# Tuning a minibinder against CoA pyrophosphatase

The target was a CoA pyrophosphatase from Acidimicrobiia: MNSLPSRGGPQRIPRPPGVRPGAAAPWADLPPAERRVDLVALRDVLGARGAAPIADTRNRLSAVLIPLYAHRDEPHVILTRRAAHLRTHSREVAFPGGGQEPGDADLWETALRETREEIGLDPAAATCIGELDPFFTVGSDSLVHSYVAELPAGRPAGLRPDPSEVEKILHVPLSKLLAPDVYRQELWPRDGTMRPINFFEIPGDTIWGATAAILRQLLVIAAGIAAR

The starting design was an 83-residue minibinder: DKKIFYLFVILFLYLKENDGGTKPFLKFLEKYKKKYGESEELEKFEKNLEKYVEEFKEFGFDFELILSPEDYKKVIEFEKKIL

Predicted starting complex, target first:
Amino acid sequence: MNSLPSRGGPQRIPRPPGVRPGAAAPWADLPPAERRVDLVALRDVLGARGAAPIADTRNRLSAVLIPLYAHRDEPHVILTRRAAHLRTHSREVAFPGGGQEPGDADLWETALRETREEIGLDPAAATCIGELDPFFTVGSDSLVHSYVAELPAGRPAGLRPDPSEVEKILHVPLSKLLAPDVYRQELWPRDGTMRPINFFEIPGDTIWGATAAILRQLLVIAAGIAAR
Amino acid sequence: DKKIFYLFVILFLYLKENDGGTKPFLKFLEKYKKKYGESEELEKFEKNLEKYVEEFKEFGFDFELILSPEDYKKVIEFEKKIL
């Protein structure tokens, strides 16, 4: 199968020498009809997981929102491409989100506040359906919680990127992330270990790193794959 | 070797705390050597130290290395054993 020449984008990826191919997508062996996202199943699984404990840490607490909506029964996720002029993570694809501030009642409210600031999403439009696994980012020294949200009214109207932080708002059908040759994993050598790094190659953008890891976990759950 | 990976994580945490300054990490590394000695893996890590500092300067908060909370706790416990 040939690469998809219109896929990928402007993201800078600091690939070390010695990179090797990683594992195939968890959904690679599913028949095409079964490579589907089931929002009811996703809600049920996430509801059963409950809230993730917040580790006691010296690190900054951060939250991201994973906004999902159905359009003609096809689930979509909202992502951002970060502004080109930012000193860090410029043009990277990310979920809306950011660091907790003193006025936030909890990390869910952090995710909502940052999402409104970055893309103009009305907090009242989002319903929390659960969390994915929290993680630390070494570079930013942050504990990140990821909140999955449904937007019951469908595709939100009137979204507006804050140009100081966001270059573009992306609406990505989840089924397109499950398509052949979109996902890949690379193994990056890190002083005696091979660390898996995940990638999704979509038209105009390469989603990688933490964002791709979050998407991978979401899609495993949403496609009904029973692995942990 | 997990100890070398832990040194790698600790390097970045110290660089962040010290605005790119390497002296605090080098002092930590000397304590590590007193406890665990030299090794071929450590020599490779030390040879790459300038490259890792350059990566921090270029990618700082963008550097893509994520850990579970459990693995992060192991790094901090390892640091404490050496300090």

The site centered on target residues Pro134 to Asp141, which offered both hydrophobic side chains and exposed backbone. Around them lay His89, the Trp208 to Ala210 stretch, and charged residues including Arg12, Arg190, Asp191 and Arg195. The binder met this surface with its first, third and fourth helices and the loop joining the last two.

All structures and effects described here are computed predictions, unverified by experiment. Each round was compared with the reference, the best design so far, and only improvements were carried forward.

## Round 1: D62N

Asp62, in the binder's loop, touched target Thr88 and hydrogen-bonded to His89, close to the like charge of Glu92. Our model estimated that D62N left binding about the same.

Asn62 still touched His89 but lost the hydrogen bonds, which may have canceled any benefit from removing the repulsion. The starting design remained the reference.

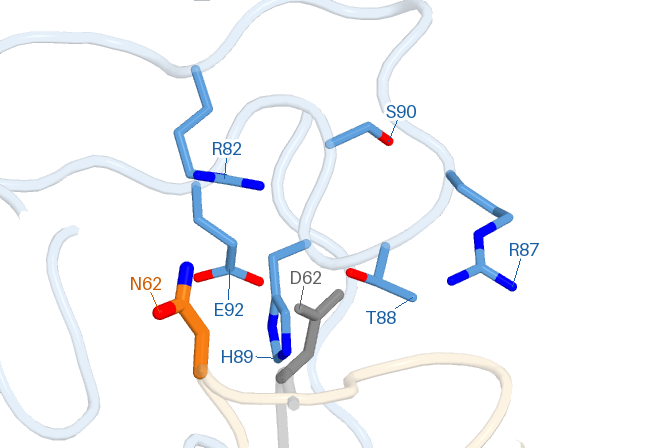
D62N, with the old side chain in gray, the new one in orange, and target residues including Thr88, His89 and Glu92 in blue. Each close-up shows one of several predicted models, with close polar atoms joined by dashes; the text follows the consensus of the predictions, so the two can differ.

## Round 2: F59Y

Phe59, on the binder's third helix, rested against target Arg12 and Pro14. Against this target, F59Y made for an essentially unchanged binder in the prediction.

Tyrosine kept both contacts, and its extra hydroxyl apparently added little.

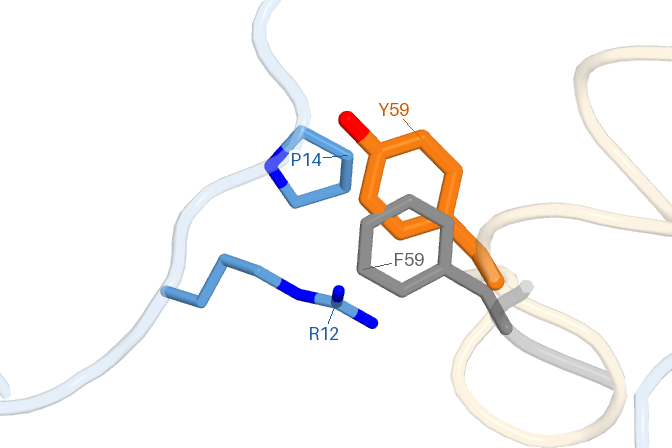
F59Y beside target Arg12 and Pro14.

## Round 3: P69Y/Y72D

On the binder's fourth helix, Pro69 touched target Pro134, while Tyr72 lay against target Phe136 and hydrogen-bonded to Asn59. Once P69Y/Y72D was made, the predicted interaction was undermined.

The variant could not be placed reliably, so its contacts are unknown. Either extra bulk at position 69 or a charge beside Phe136 could have been responsible.

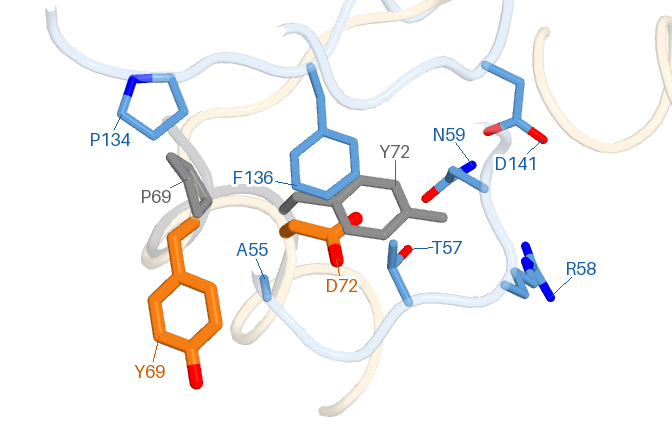
P69Y/Y72D overlaid on the reference pose, near target Asn59, Pro134 and Phe136.

## Round 4: F8Y/L13W

On the binder's first helix, Phe8 leaned on target Arg190, and Leu13 only grazed target Arg58, Val138 and Asp141. The model estimated that F8Y/L13W made little difference to binding.

Tyr8 added a hydrogen bond to Arg190, while Trp13 stayed peripheral. A new hydrogen bond often just replaces one made with water, which may explain the lack of gain.

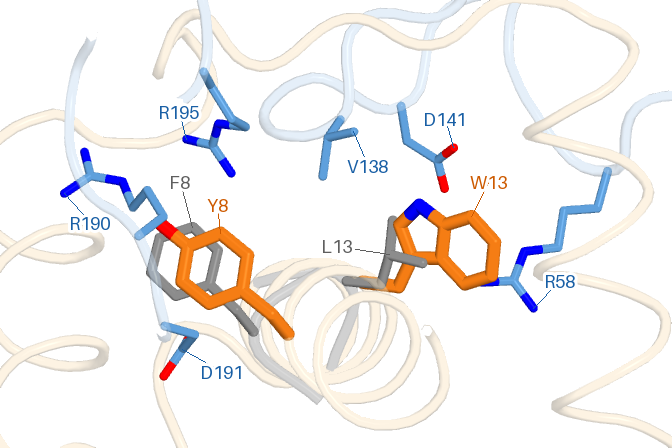
F8Y/L13W with target Arg58, Val138, Asp141 and Arg190.

## Round 5: P69F

Binder Pro69, the neighbor of target Pro134, was now changed alone. P69F made for a worse predicted binder.

No dependable pose emerged. Both variants with an aromatic ring here had fared badly, suggesting that this spot suits a compact residue or benefits from proline's rigid backbone.

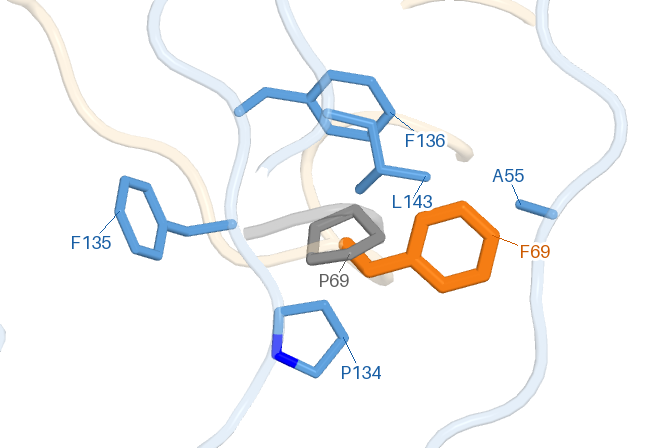
P69F near target Pro134, Phe135 and Phe136.

## Round 6: E17D/L67E

Binder Glu17 formed a salt bridge with target Arg58. Binder Leu67 paired its backbone with target Phe136 and laid its side chain on Val138. With E17D/L67E in place, the modelled interaction weakened.

The binder's position became uncertain. Putting a carboxylate against a valine is a plausible cause, though neither mutation was tested alone.

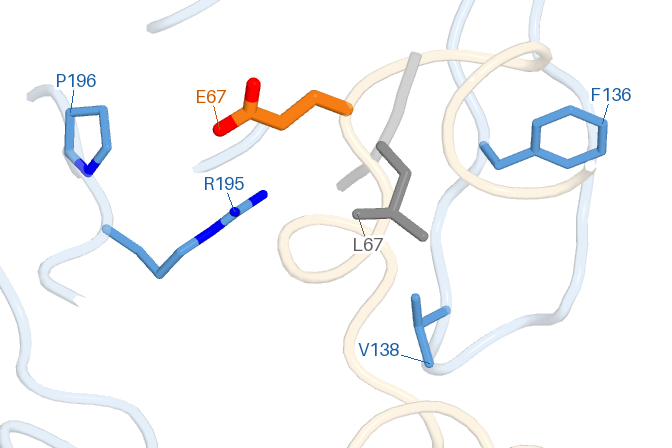
L67E overlaid on the reference pose, with target Phe136, Val138 and Arg195.

## Round 7: E64S

Glu64, in the binder's loop, lay along target Trp208, Gly209 and Ala210, hydrogen-bonding to the backbone of the last. By our model's estimate, E64S left binding roughly unchanged.

Ser64 instead touched target Trp188 and hydrogen-bonded to Arg190, apparently an even trade.

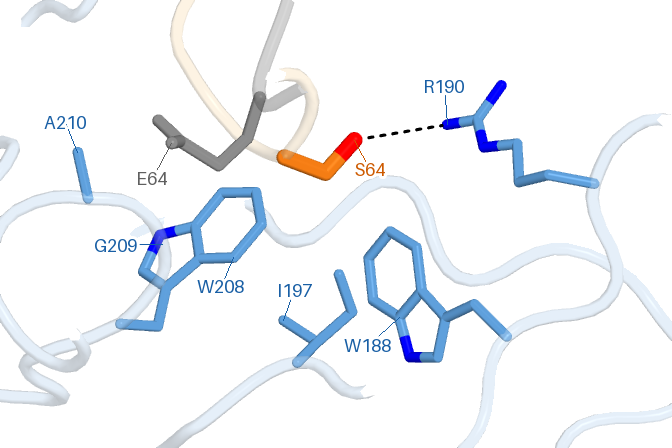
E64S among target Trp188, Arg190, Trp208 and Ala210.

## Round 8: D62S/Y72V

Binder Asp62 hydrogen-bonded to target His89, and binder Tyr72 contacted target Asn59 and Phe136. D62S/Y72V was predicted to make a poorer binder.

There was no trustworthy pose to inspect. Since position 62 had tolerated asparagine, suspicion falls on the lost ring at 72, but serine could also have contributed.

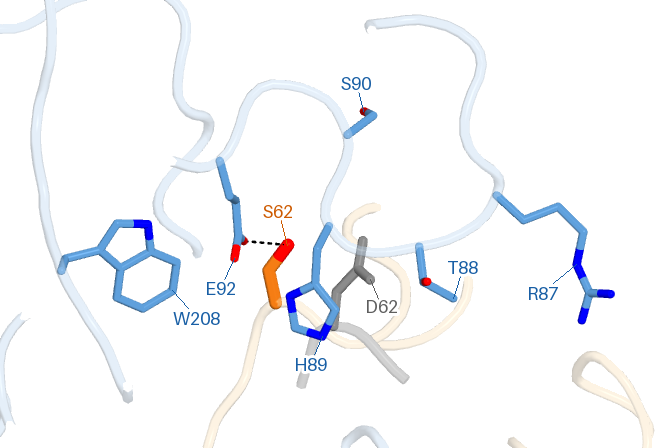
D62S near target Thr88, His89 and Glu92.

## Round 9: F12N

Phe12, on the binder's first helix, only brushed target Val138. After F12N, the computed interaction stayed about as strong as in the reference.

Asn12 made similarly faint contact. The phenyl ring probably contributed little, so there was little to lose.

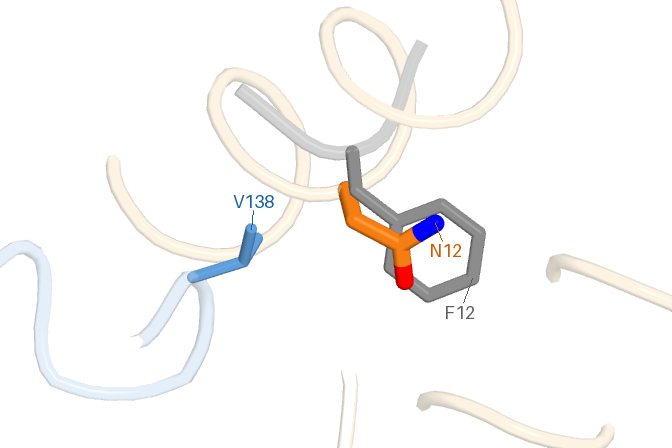
F12N beside target Val138.

## Round 10: F59Y/Y72F

Binder Phe59 sat against target Arg12 and Pro14, while binder Tyr72 touched target Phe136 and hydrogen-bonded to Asn59. Our model estimated no real change in binding from F59Y/Y72F.

This time Tyr59 hydrogen-bonded to Arg12. Phe72 lost its hydrogen bond but kept its packing. Because F59Y alone had been neutral, the ring at 72 seems to matter more than the hydroxyl.

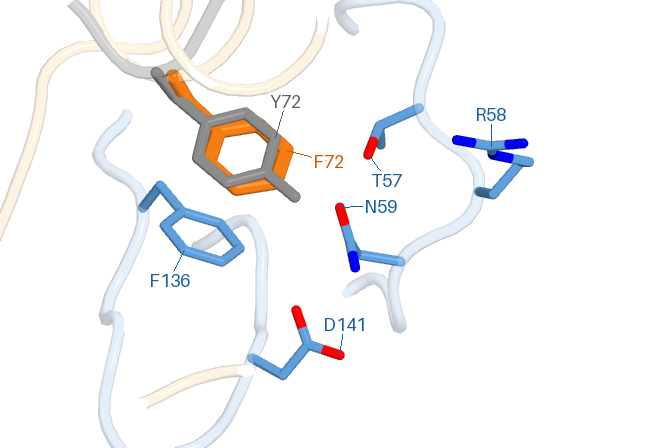
Y72F with target Thr57, Asn59 and Phe136.

## Round 11: E17R/D71E

Binder Glu17 was paired with target Arg58, and Asp71, on the binder's fourth helix, had no consistent partner. Once E17R/D71E was made, the predicted interaction was greatly strengthened, and this variant became the reference.

Arg17 formed a salt bridge with target Asp141. Glu71, one methylene longer than aspartate, reached target Arg195 to form another. Binder Ile66 also gained a backbone hydrogen bond to Arg195, and binder Phe5 met target Thr193. The bridges plausibly secured two separate helices, although the credit cannot be divided between the mutations.

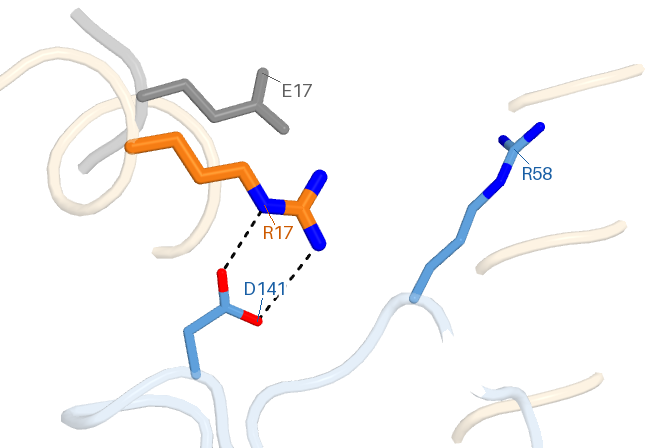
E17R with target Arg58 and Asp141.

## Round 12: F59A

In the new reference, binder Phe59 still covered target Arg12 and Pro14. F59A made for a binder of about equal predicted strength.

Ala59 made no lasting contact, and the salt bridge from binder Glu58 to Arg12 disappeared too. This patch may contribute little, or new contacts elsewhere, such as binder Tyr72 with target Thr57, may have compensated.

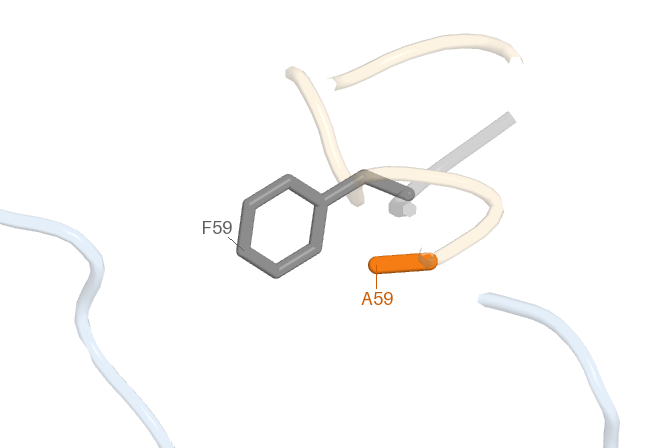
F59A, with the reference binder overlaid on the variant's pose and no target residue near enough to draw.

## Round 13: L65I

Leu65, in the binder's loop, held target Val138 through packing and a backbone-to-backbone hydrogen bond. With L65I, the modelled interaction was undermined, so leucine stayed.

Ile65 kept both contacts, but binder Glu64 shifted from target Trp208 toward His89, and binder Ile66 lost target Thr137. Isoleucine branches closer to the backbone, which may have distorted the loop.

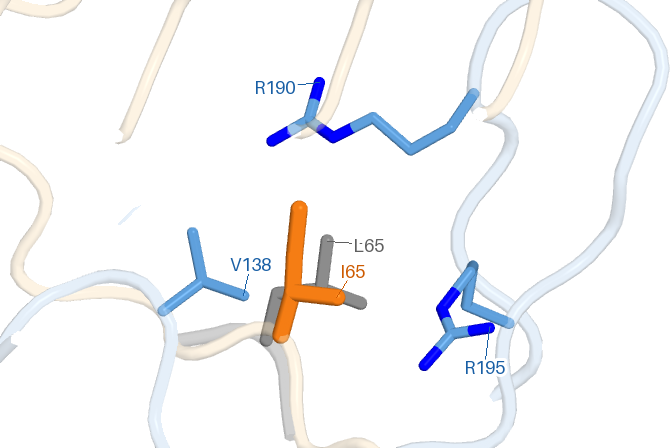
L65I near target Val138, Arg190 and Arg195.

## Round 14: F63N

Phe63, also in the binder's loop, rested on target Arg190. Our model estimated that F63N boosted binding, and it joined E17R/D71E in the reference.

Asn63 settled against target Trp208 and Gly209, hydrogen-bonding to Glu92 and the backbone of Ala210. Its small amide can both donate and accept hydrogen bonds, which likely let it use polar partners that a phenyl ring could not.

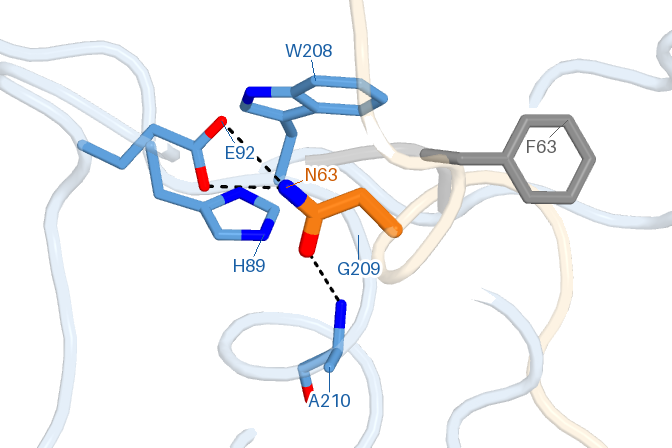
F63N near target Glu92, Trp208, Gly209 and Ala210, with the earlier binder overlaid on the new pose.

## Round 15: E71F

Binder Glu71 formed the salt bridge to target Arg195. Against this target, E71F made for a far worse predicted binder and was dropped.

The model found no reliable arrangement for the complex. Replacing the carboxylate with a bulky ring rules out the bridge, so the result supports a role for that charge pair, although crowding could also have hurt.

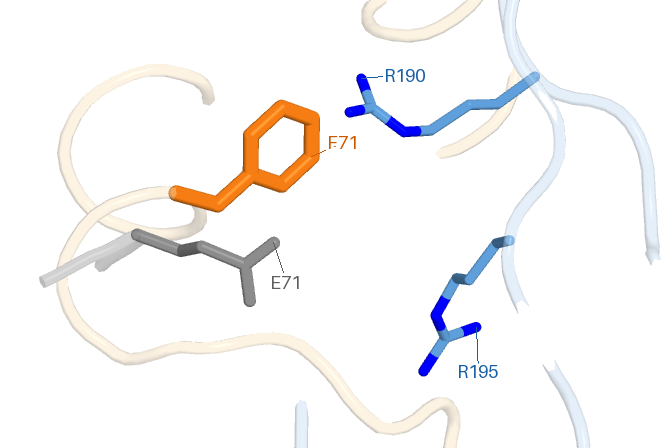
E71F near target Arg190 and Arg195.

## Round 16: F12I

Binder Phe12 still made only glancing contact with target Val138. Once F12I was made, the computed interaction was strengthened, and the mutation entered the reference.

Ile12 packed against Val138, and binder Phe61 gained a backbone hydrogen bond with target Gly139. Neither phenylalanine nor asparagine had properly engaged the valine, so shape probably mattered along with hydrophobicity.

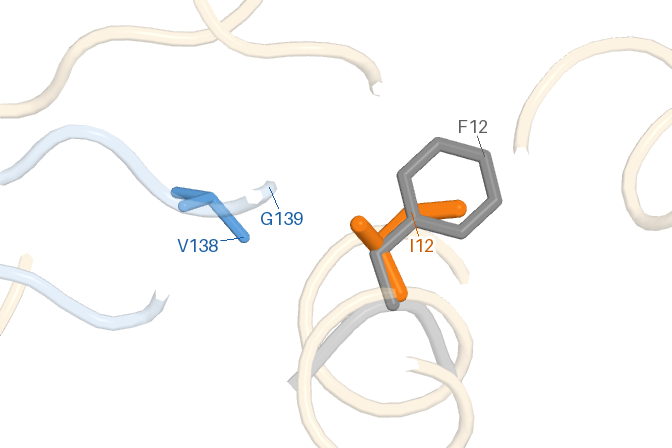
F12I beside target Val138 and Gly139.

## Round 17: Y52R/E64K

Tyr52, on the binder's third helix, hydrogen-bonded to target Asp191, while binder Glu64 now rested on target Trp188. The model estimated that Y52R/E64K sharply diminished binding, and the reference stood.

Both new residues formed salt bridges, Arg52 with target Asp191 and Lys64 with target Glu92. However, binder Phe8, Lys16 and Glu58 lost their respective contacts with target Arg190, Gly139 and Arg12. Added positive charge near an arginine-rich surface may have cost more than the bridges returned, but neither mutation can be singled out.

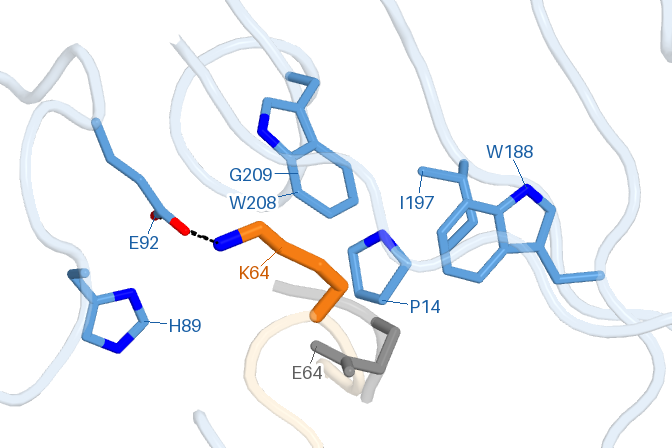
E64K among target Glu92, Trp188, Trp208 and Gly209.

## Round 18: F61L

Phe61, in the binder's loop, shared a backbone hydrogen bond with target Gly139. F61L made for a comparable binder in the prediction and was not kept.

Leu61 preserved that bond, which does not directly involve the side chain and may explain the tolerance. A new salt bridge from binder Glu55 to target Arg190 brought no evident net gain.

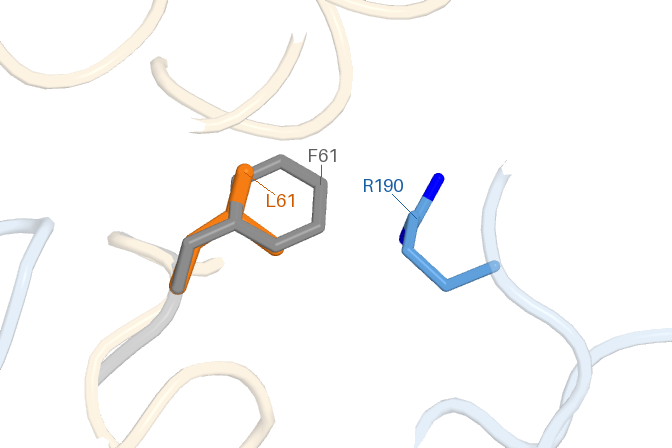
F61L with target Arg190.

## The best design: F12I/E17R/F63N/D71E

The top-ranked sequence came from round 16: DKKIFYLFVILILYLKRNDGGTKPFLKFLEKYKKKYGESEELEKFEKNLEKYVEEFKEFGFDNELILSPEEYKKVIEFEKKIL

It was predicted to bind far better than the starting design, with a confidently modelled interface.

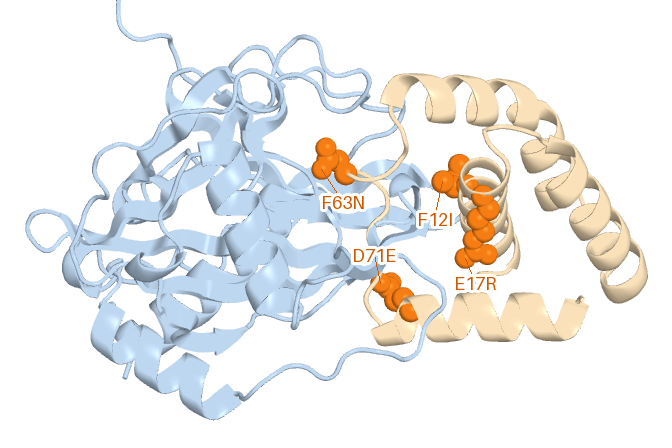
The final complex, with the target in pale blue, the binder in pale orange and the F12I/E17R/F63N/D71E side chains as orange spheres.

## What this target wants from a binder

The predictions favor aliphatic side chains around target Val138, supplied here by binder Val9, Ile12, Leu13, Leu65 and Leu67. They also favor a loop whose backbone, at positions 61, 65 and 67, pairs with target Gly139, Val138 and Phe136.

Around that core, they favor a small amide at binder position 63 for target Glu92 and Ala210. Arginine at 17 and glutamate at 71 helped as a pair, facing target Asp141 and Arg195. Proline at binder position 69, and probably an aromatic ring at 72, suit the surface near target Pro134 and Phe136. The side chains at binder positions 59 and 61 were more forgiving.

The predictions disfavor aromatic bulk at binder positions 69 and 71, isoleucine at 65, and positive charges at 52 and 64 together. An acid at 67 is also suspect. Extra salt bridges appeared in better, unchanged and much worse variants alike, so each is best judged by what happens to the rest of the interface.